# Designing a minibinder for a Pseudomonas tail fiber assembly protein

The target is a Pseudomonas tail fiber assembly protein, or possibly one domain of it: MTNVFFSASTLGFYPAEDQALYEEAGSWPTDAKLLVDPLATLYWKVSAPPGKQLGANSAGEPVWVDPPAPSPEEVLITNSSERDRLLGIATLAIAPLQDALDLEDAKDEDIALLKSWKQYRVAVNRVLLNNPLPVWPEQP

The starting design is a minibinder of 75 residues: SETVYELRRRRQRERHKRLLREAKRRLEELGIEDEKIRKIIAMIKDELDSGAAGQNPEGAVLAVAILLAKEKAKQ

Folding the sequences together gives this model.
């Protein structure tokens, strides 16, 4: 028998042997519930299955749940990261083509490719970052 | 680029690092010697990595982790 409590409010596991220490610190959760077998074995110190995270059901028991949808802030951060990555790729592709053009050494195919990469970089920079399902332009 | 999953994991690691620094500071204020502090911090880190204290690691978990580590360090 495993002596561990679970708190739905903290989504945490609290070994019974440590209860007095938690109470002395004022940190024992008021909704702590002693887990019955096999819940402790199934959830305590067990990695969540792929694509899941720890949650609690209405009975105050541990369960594996889907992660929440991204927040607007998370959307903005991850979209900004993708935009910056794509801008970097475009900039590295553009630099040698632009140099060839500046030196009057560009072939017609270089000039066309340069234009396509610049159009791509402009389009990438215009994608709305607050869109949770952005559509990134196709690379040349 | 960093997915939402990767962002959430990175932020959790950053939160745990802040908690470990705060735990170290509190142990130093208690006058615990550096060697014991290193051992206690390693124990707290292992508990945080296992998810034992759940998603409420600030004041409550930190206070209990320090008290628990202090009790174990006496042994």

The site has two main parts. One is an acidic target helix bearing Glu73, Glu74 and Glu82, which faces the binder's helix 1. The other, around the target's Leu21 and Tyr22, faces the binder's helix 3. All structures and effects described here come from a prediction model, and real binding may differ.

Each variant is made from the running best, initially the starting design, and compared with it. Edited residues always belong to the binder.

## The binder's three helices

Problem: Isoleucine 40 in helix 2 and alanine 60 in helix 3 make no steady target contact. What follows from changing isoleucine 40 to valine and alanine 60 to threonine?

Solution: Predicted binding is essentially unchanged, and the starting design stays. Val40 remains off the interface and Thr60 only grazes the target's Tyr14 and Tyr22, probably too lightly to matter.

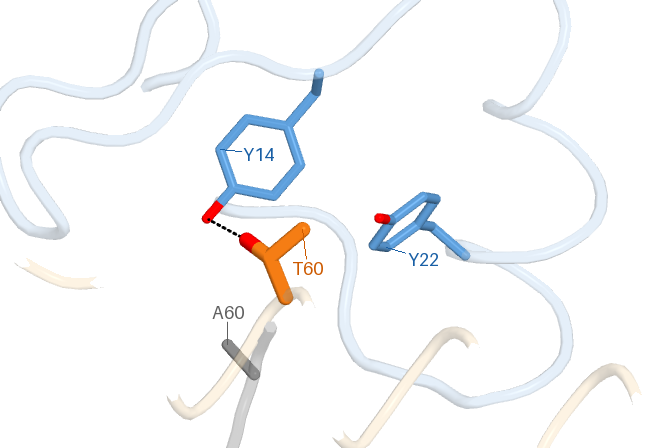
Alanine 60 to threonine beside the target's Tyr14 and Tyr22, with the old side chain gray, the new one orange and target residues blue. These views use one predicted model apiece and draw its polar contacts as dashes; the discussion ignores those that don't recur across predictions.

Problem: Ser1 lies against the target's Ser81 and Glu82, hydrogen bonding to the latter, and Val4 rests on its Pro70. How does a variant with serine 1 to arginine and valine 4 to arginine fare?

Solution: It is far less likely to bind, by the model, which cannot place it confidently. Despite the acidic surroundings, long charged side chains may not fit where small ones sat.

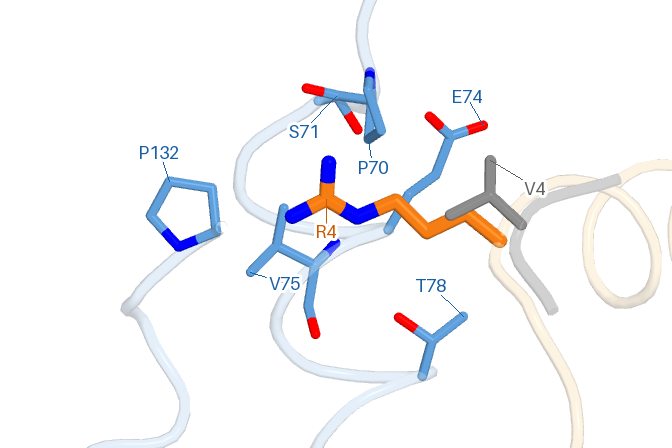
Valine 4 to arginine near the target's Pro70, Glu74 and Thr78.

Problem: Arg8 lies against the target's Glu74, forms a salt bridge with it, and hydrogen bonds to the backbone of Pro68 and Ala69. What about arginine 8 to serine, with serine 1 to leucine at Ser81 and Glu82?

Solution: The variant comes out far behind in the prediction, with no reliable pose. Serine is probably too short to replace arginine's bonds, and a leucine side chain cannot hydrogen bond to Glu82.

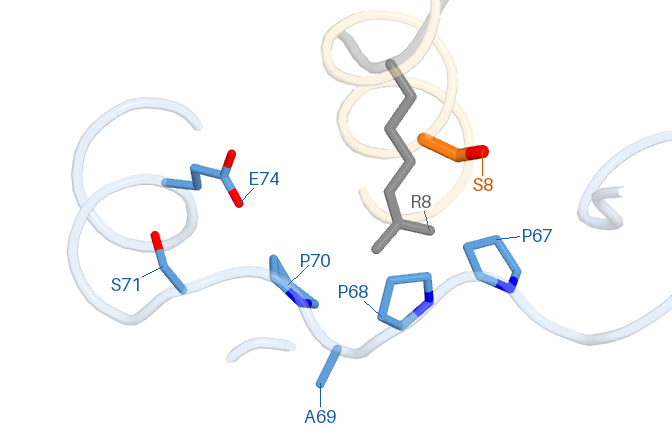
Arginine 8 to serine near the target's Pro68, Ala69 and Glu74.

Problem: Ser1, Arg8 and Arg11 bond to the target's Glu82, Glu74 and Glu73 respectively. What happens with serine 1 to aspartate, arginine 8 to glutamine and arginine 11 to leucine?

Solution: Predicted binding is greatly reduced, and the placement is uncertain. Removing positive charges while adding a negative one plausibly suits this acidic helix poorly.

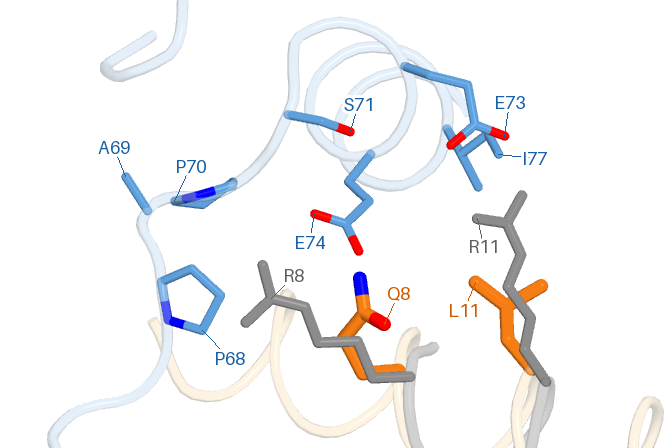
Arginine 8 to glutamine and arginine 11 to leucine near the target's Glu73 and Glu74.

Problem: Ser50, in helix 2, has no stable contact with the target. Does serine 50 to valine matter?

Solution: The two designs are about level by the score, so the running best stays. Val50 makes no stable contact either, which probably explains the tie.

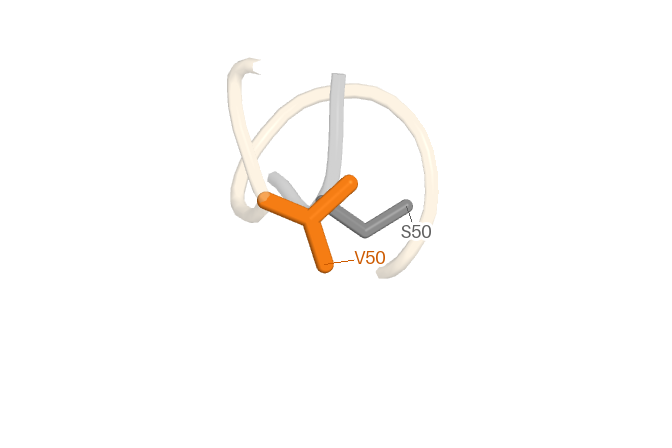
Serine 50 to valine, with no target residue near enough to draw.

## Helix 1 and the target's glutamates

Problem: Glu2 brushes the target's Thr78 and Ser81, Leu7 nestles against its Glu74, Ile77 and Thr78, and Val64 meets its Tyr22. What comes of glutamate 2 to arginine, leucine 7 to methionine and valine 64 to isoleucine?

Solution: This variant is inferior by the score. Arg2 sits near the target's like-charged Arg85, Met7 keeps only Thr78, and Ile64 loses steady contact. The binder shifts, and its Ser1 leaves Ser81 and Glu82. Charge repulsion or poorer packing could each contribute.

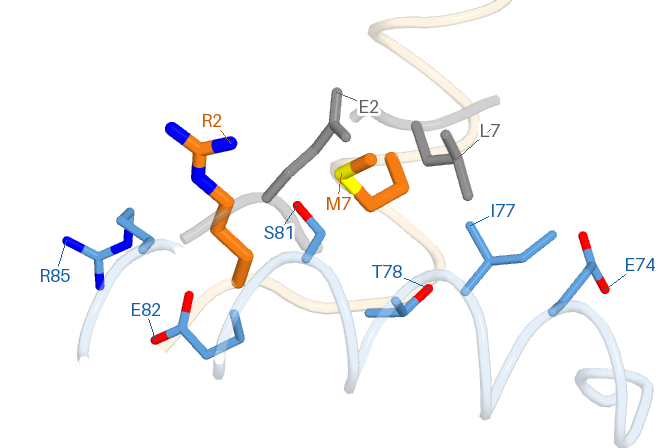
Leucine 7 to methionine and glutamate 2 to arginine near the target's Ile77, Thr78 and Arg85.

Problem: Leu7 covers the target's Ile77 and Thr78, and both it and Arg8 touch Glu74. How does leucine 7 to asparagine with arginine 8 to valine compare?

Solution: By the model, binding is much less likely, and no dependable pose emerges. Polar asparagine probably makes a poor partner for Ile77, while valine cannot form a salt bridge.

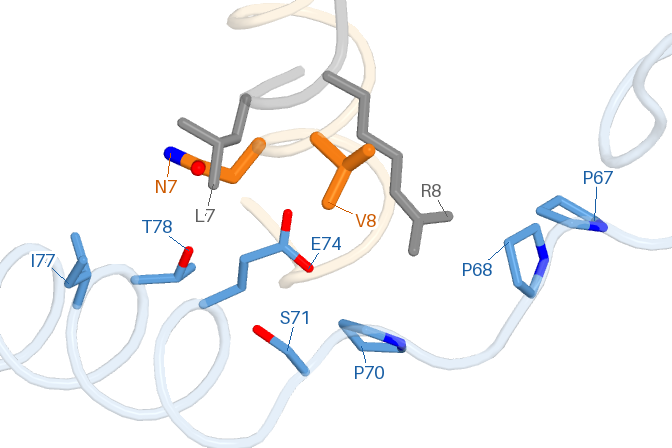
Arginine 8 to valine and leucine 7 to asparagine near the target's Glu74, Ile77 and Thr78.

Problem: Tyrosine is large and can donate a hydrogen bond. What does arginine 8 to tyrosine do at the target's Pro68, Ala69 and Glu74?

Solution: Predicted binding is sharply reduced, and the model finds no convincing placement. This lone edit shows that Arg8 matters in its own right, probably through its positive charge and ability to donate several hydrogen bonds.

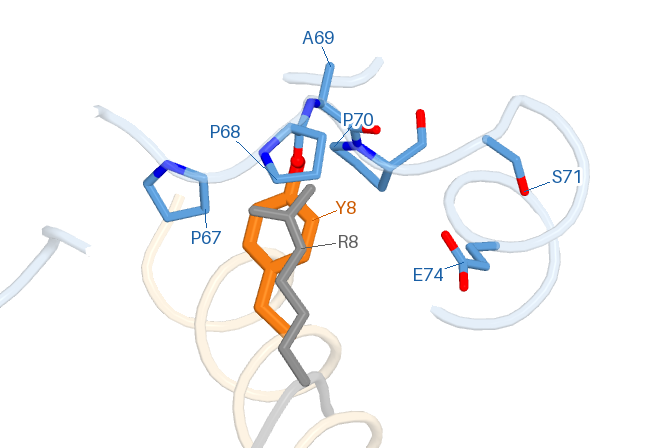
Arginine 8 to tyrosine near the target's Pro68, Ala69 and Glu74.

Problem: Leu7 sits on the target's Glu74, Ile77 and Thr78, Arg11 pairs with its Glu73, and Leu67 skims its Leu21 and Ala25. What follows from leucine 7 to isoleucine, arginine 11 to phenylalanine and leucine 67 to alanine?

Solution: The variant falls far behind in the prediction and lacks a trustworthy pose. Phenylalanine cannot form the salt bridge, though altered packing at the other positions may share the blame.

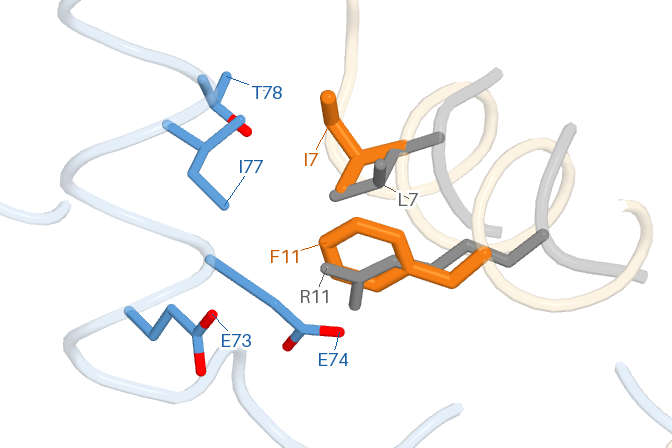
Leucine 7 to isoleucine and arginine 11 to phenylalanine near the target's Glu73, Glu74 and Ile77.

Problem: Arg11 forms its salt bridge with the target's Glu73. What is the effect of arginine 11 to histidine alone?

Solution: It is less likely to bind, by the model. His11 holds no steady contact, probably because histidine is shorter and mostly uncharged at neutral pH.

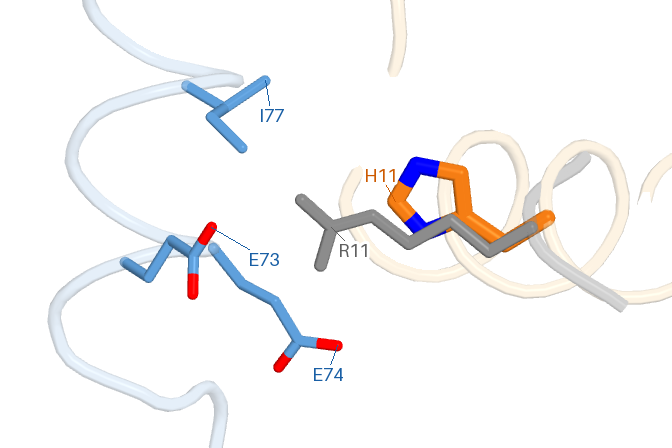
Arginine 11 to histidine near the target's Glu73, Glu74 and Ile77.

## Helix 3 and the surface around the target's Leu21

Problem: Ala63, early in helix 3, just reaches the target's Ser27. What does alanine 63 to proline do?

Solution: Predicted binding is improved, and this variant becomes the running best. Pro63 only grazes the target's Ala25, but elsewhere the binder's Ser50 now meets Lys45, its Val64 meets Leu21, and its Leu67 meets Glu24. The rigid ring may seat the helix more favorably.

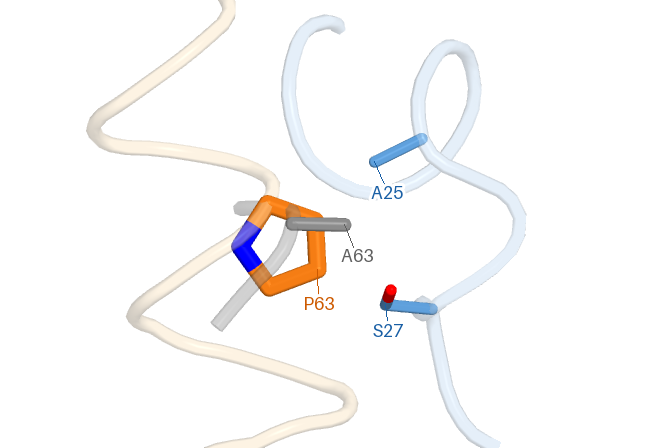
Alanine 63 to proline near the target's Ala25 and Ser27.

Problem: With Pro63 lightly touching the target's Ala25 and Arg11 paired with its Glu73, how do arginine 11 to leucine and proline 63 to leucine fare?

Solution: The result is far inferior by the score. Neither leucine holds a steady contact, and the binder shifts. Its Ser1 leaves the target's Ser81, its Val4 leaves Thr78, and its Ala52 loses a backbone hydrogen bond with Phe13. Both parts of the interface seem to loosen.

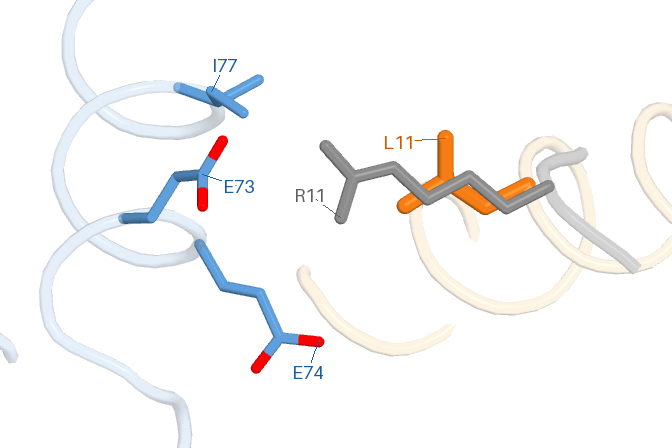
Arginine 11 to leucine near the target's Glu73, Glu74 and Ile77.

Problem: Leu67 rests on the target's Glu24 and Ala25, and Leu68 on its Leu21. What about leucine 67 to tyrosine with leucine 68 to isoleucine?

Solution: This pair comes out behind in the prediction. Tyr67 lies against Leu21 and Glu24 and hydrogen bonds to Glu24, but leaves Ala25, while Ile68 still touches Leu21. These contacts do not clearly explain the decline.

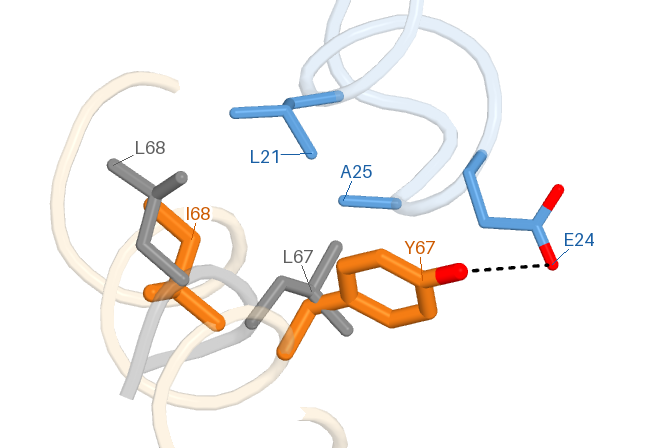
Leucine 67 to tyrosine and leucine 68 to isoleucine near the target's Leu21, Glu24 and Ala25.

Problem: Ala42, in helix 2, has no steady target contact, while Ala60 now brushes the target's Tyr14, Tyr22 and Ser27. How do alanine 42 to glutamate and alanine 60 to serine compare?

Solution: The variant is superior by the score, and both edits carry forward. Glu42 stays off the interface and Ser60 only skims Tyr22 and Ser27, so the contacts offer no clear reason.

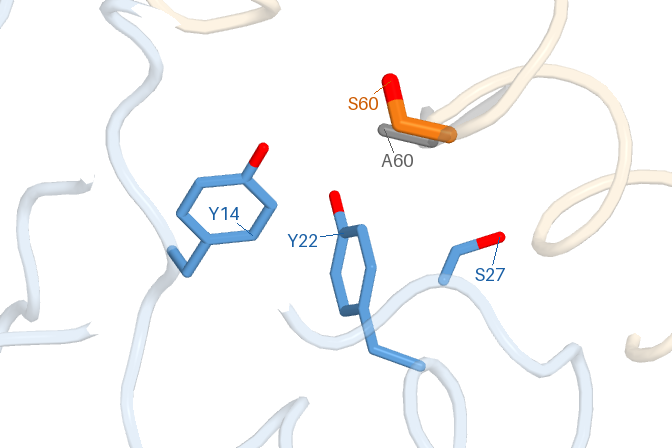
Alanine 60 to serine near the target's Tyr14, Tyr22 and Ser27.

Problem: In the running best, Ser50 touches the target's Lys45, while Met43 and Leu68 have no steady contact. What comes of methionine 43 to aspartate, serine 50 to threonine and leucine 68 to lysine?

Solution: The variant is more likely to bind, by the model, and all three edits are kept. Lys68 forms a salt bridge with the target's Asp18 and lies along Leu21. Thr50 retains Lys45, and Asp43 stays off the interface. The binder's Val4, Ser60 and Leu67 gain packing against Glu74, Tyr22 and Leu21 respectively. Lysine's charged tip and nonpolar stem suit its neighbors, but no edit can be credited alone.

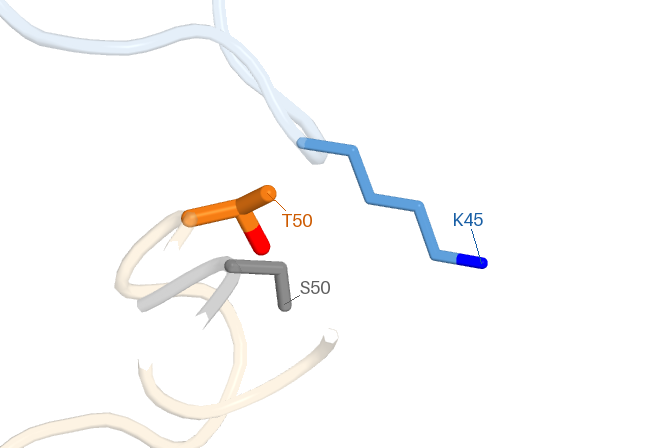
Serine 50 to threonine beside the target's Lys45.

Problem: Ala52, in a loop, shares a backbone hydrogen bond with the target's Phe13. What does alanine 52 to phenylalanine do?

Solution: Predicted binding is greatly reduced. Phe52 keeps that bond and adds packing against the target's Phe13, Trp44 and Lys45, so the contacts do not account for the drop. The bulky ring may strain the loop.

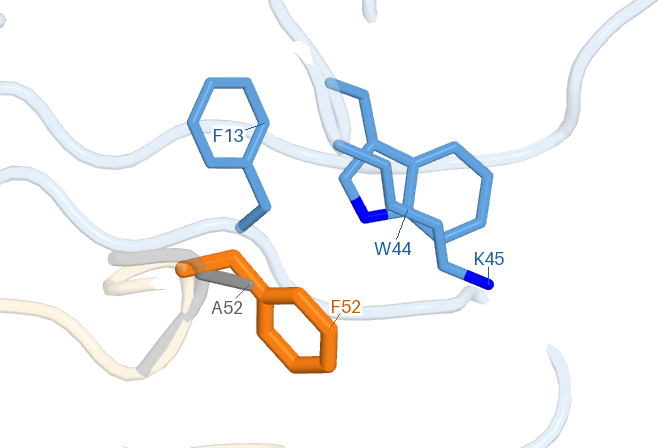
Alanine 52 to phenylalanine near the target's Phe13, Trp44 and Lys45.

## The whole interface

The overall best carries Glu42, Asp43, Thr50, Ser60, Pro63 and Lys68. It comes out far ahead of the start in the prediction, with a confidently modelled interface.

Its sequence is: SETVYELRRRRQRERHKRLLREAKRRLEELGIEDEKIRKIIEDIKDELDTGAAGQNPEGSVLPVAILKAKEKAKQ

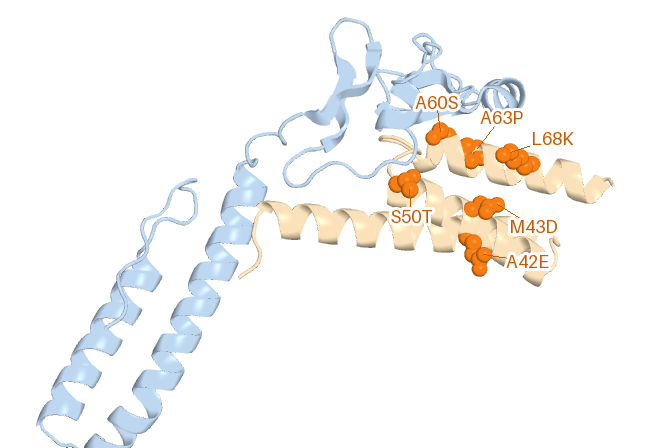
The final complex, with the target pale blue, the binder pale orange and side chains that differ from the start as orange spheres.

Along the target's acidic helix, the predictions favor arginine at binder positions 8 and 11, pairing with Glu74 and Glu73. Small Ser1 and Val4 and nonpolar Leu7 complete this side, though they were only edited alongside other residues.

On the other side, they favor proline at binder position 63, with Ser60, Val64 and Leu67 covering the target's Leu21, Tyr22 and Ala25, and Lys68 reaching its Asp18. Between helices 2 and 3, the binder's Ala52 and Gln55 make backbone hydrogen bonds to the target's Phe13 and Thr10.

The predictions discourage replacing Arg8 or Arg11 with uncharged residues, putting a bulky ring at position 52, and, less certainly, placing positive charge near the target's Arg85. Extra contacts alone do not guarantee better predicted binding.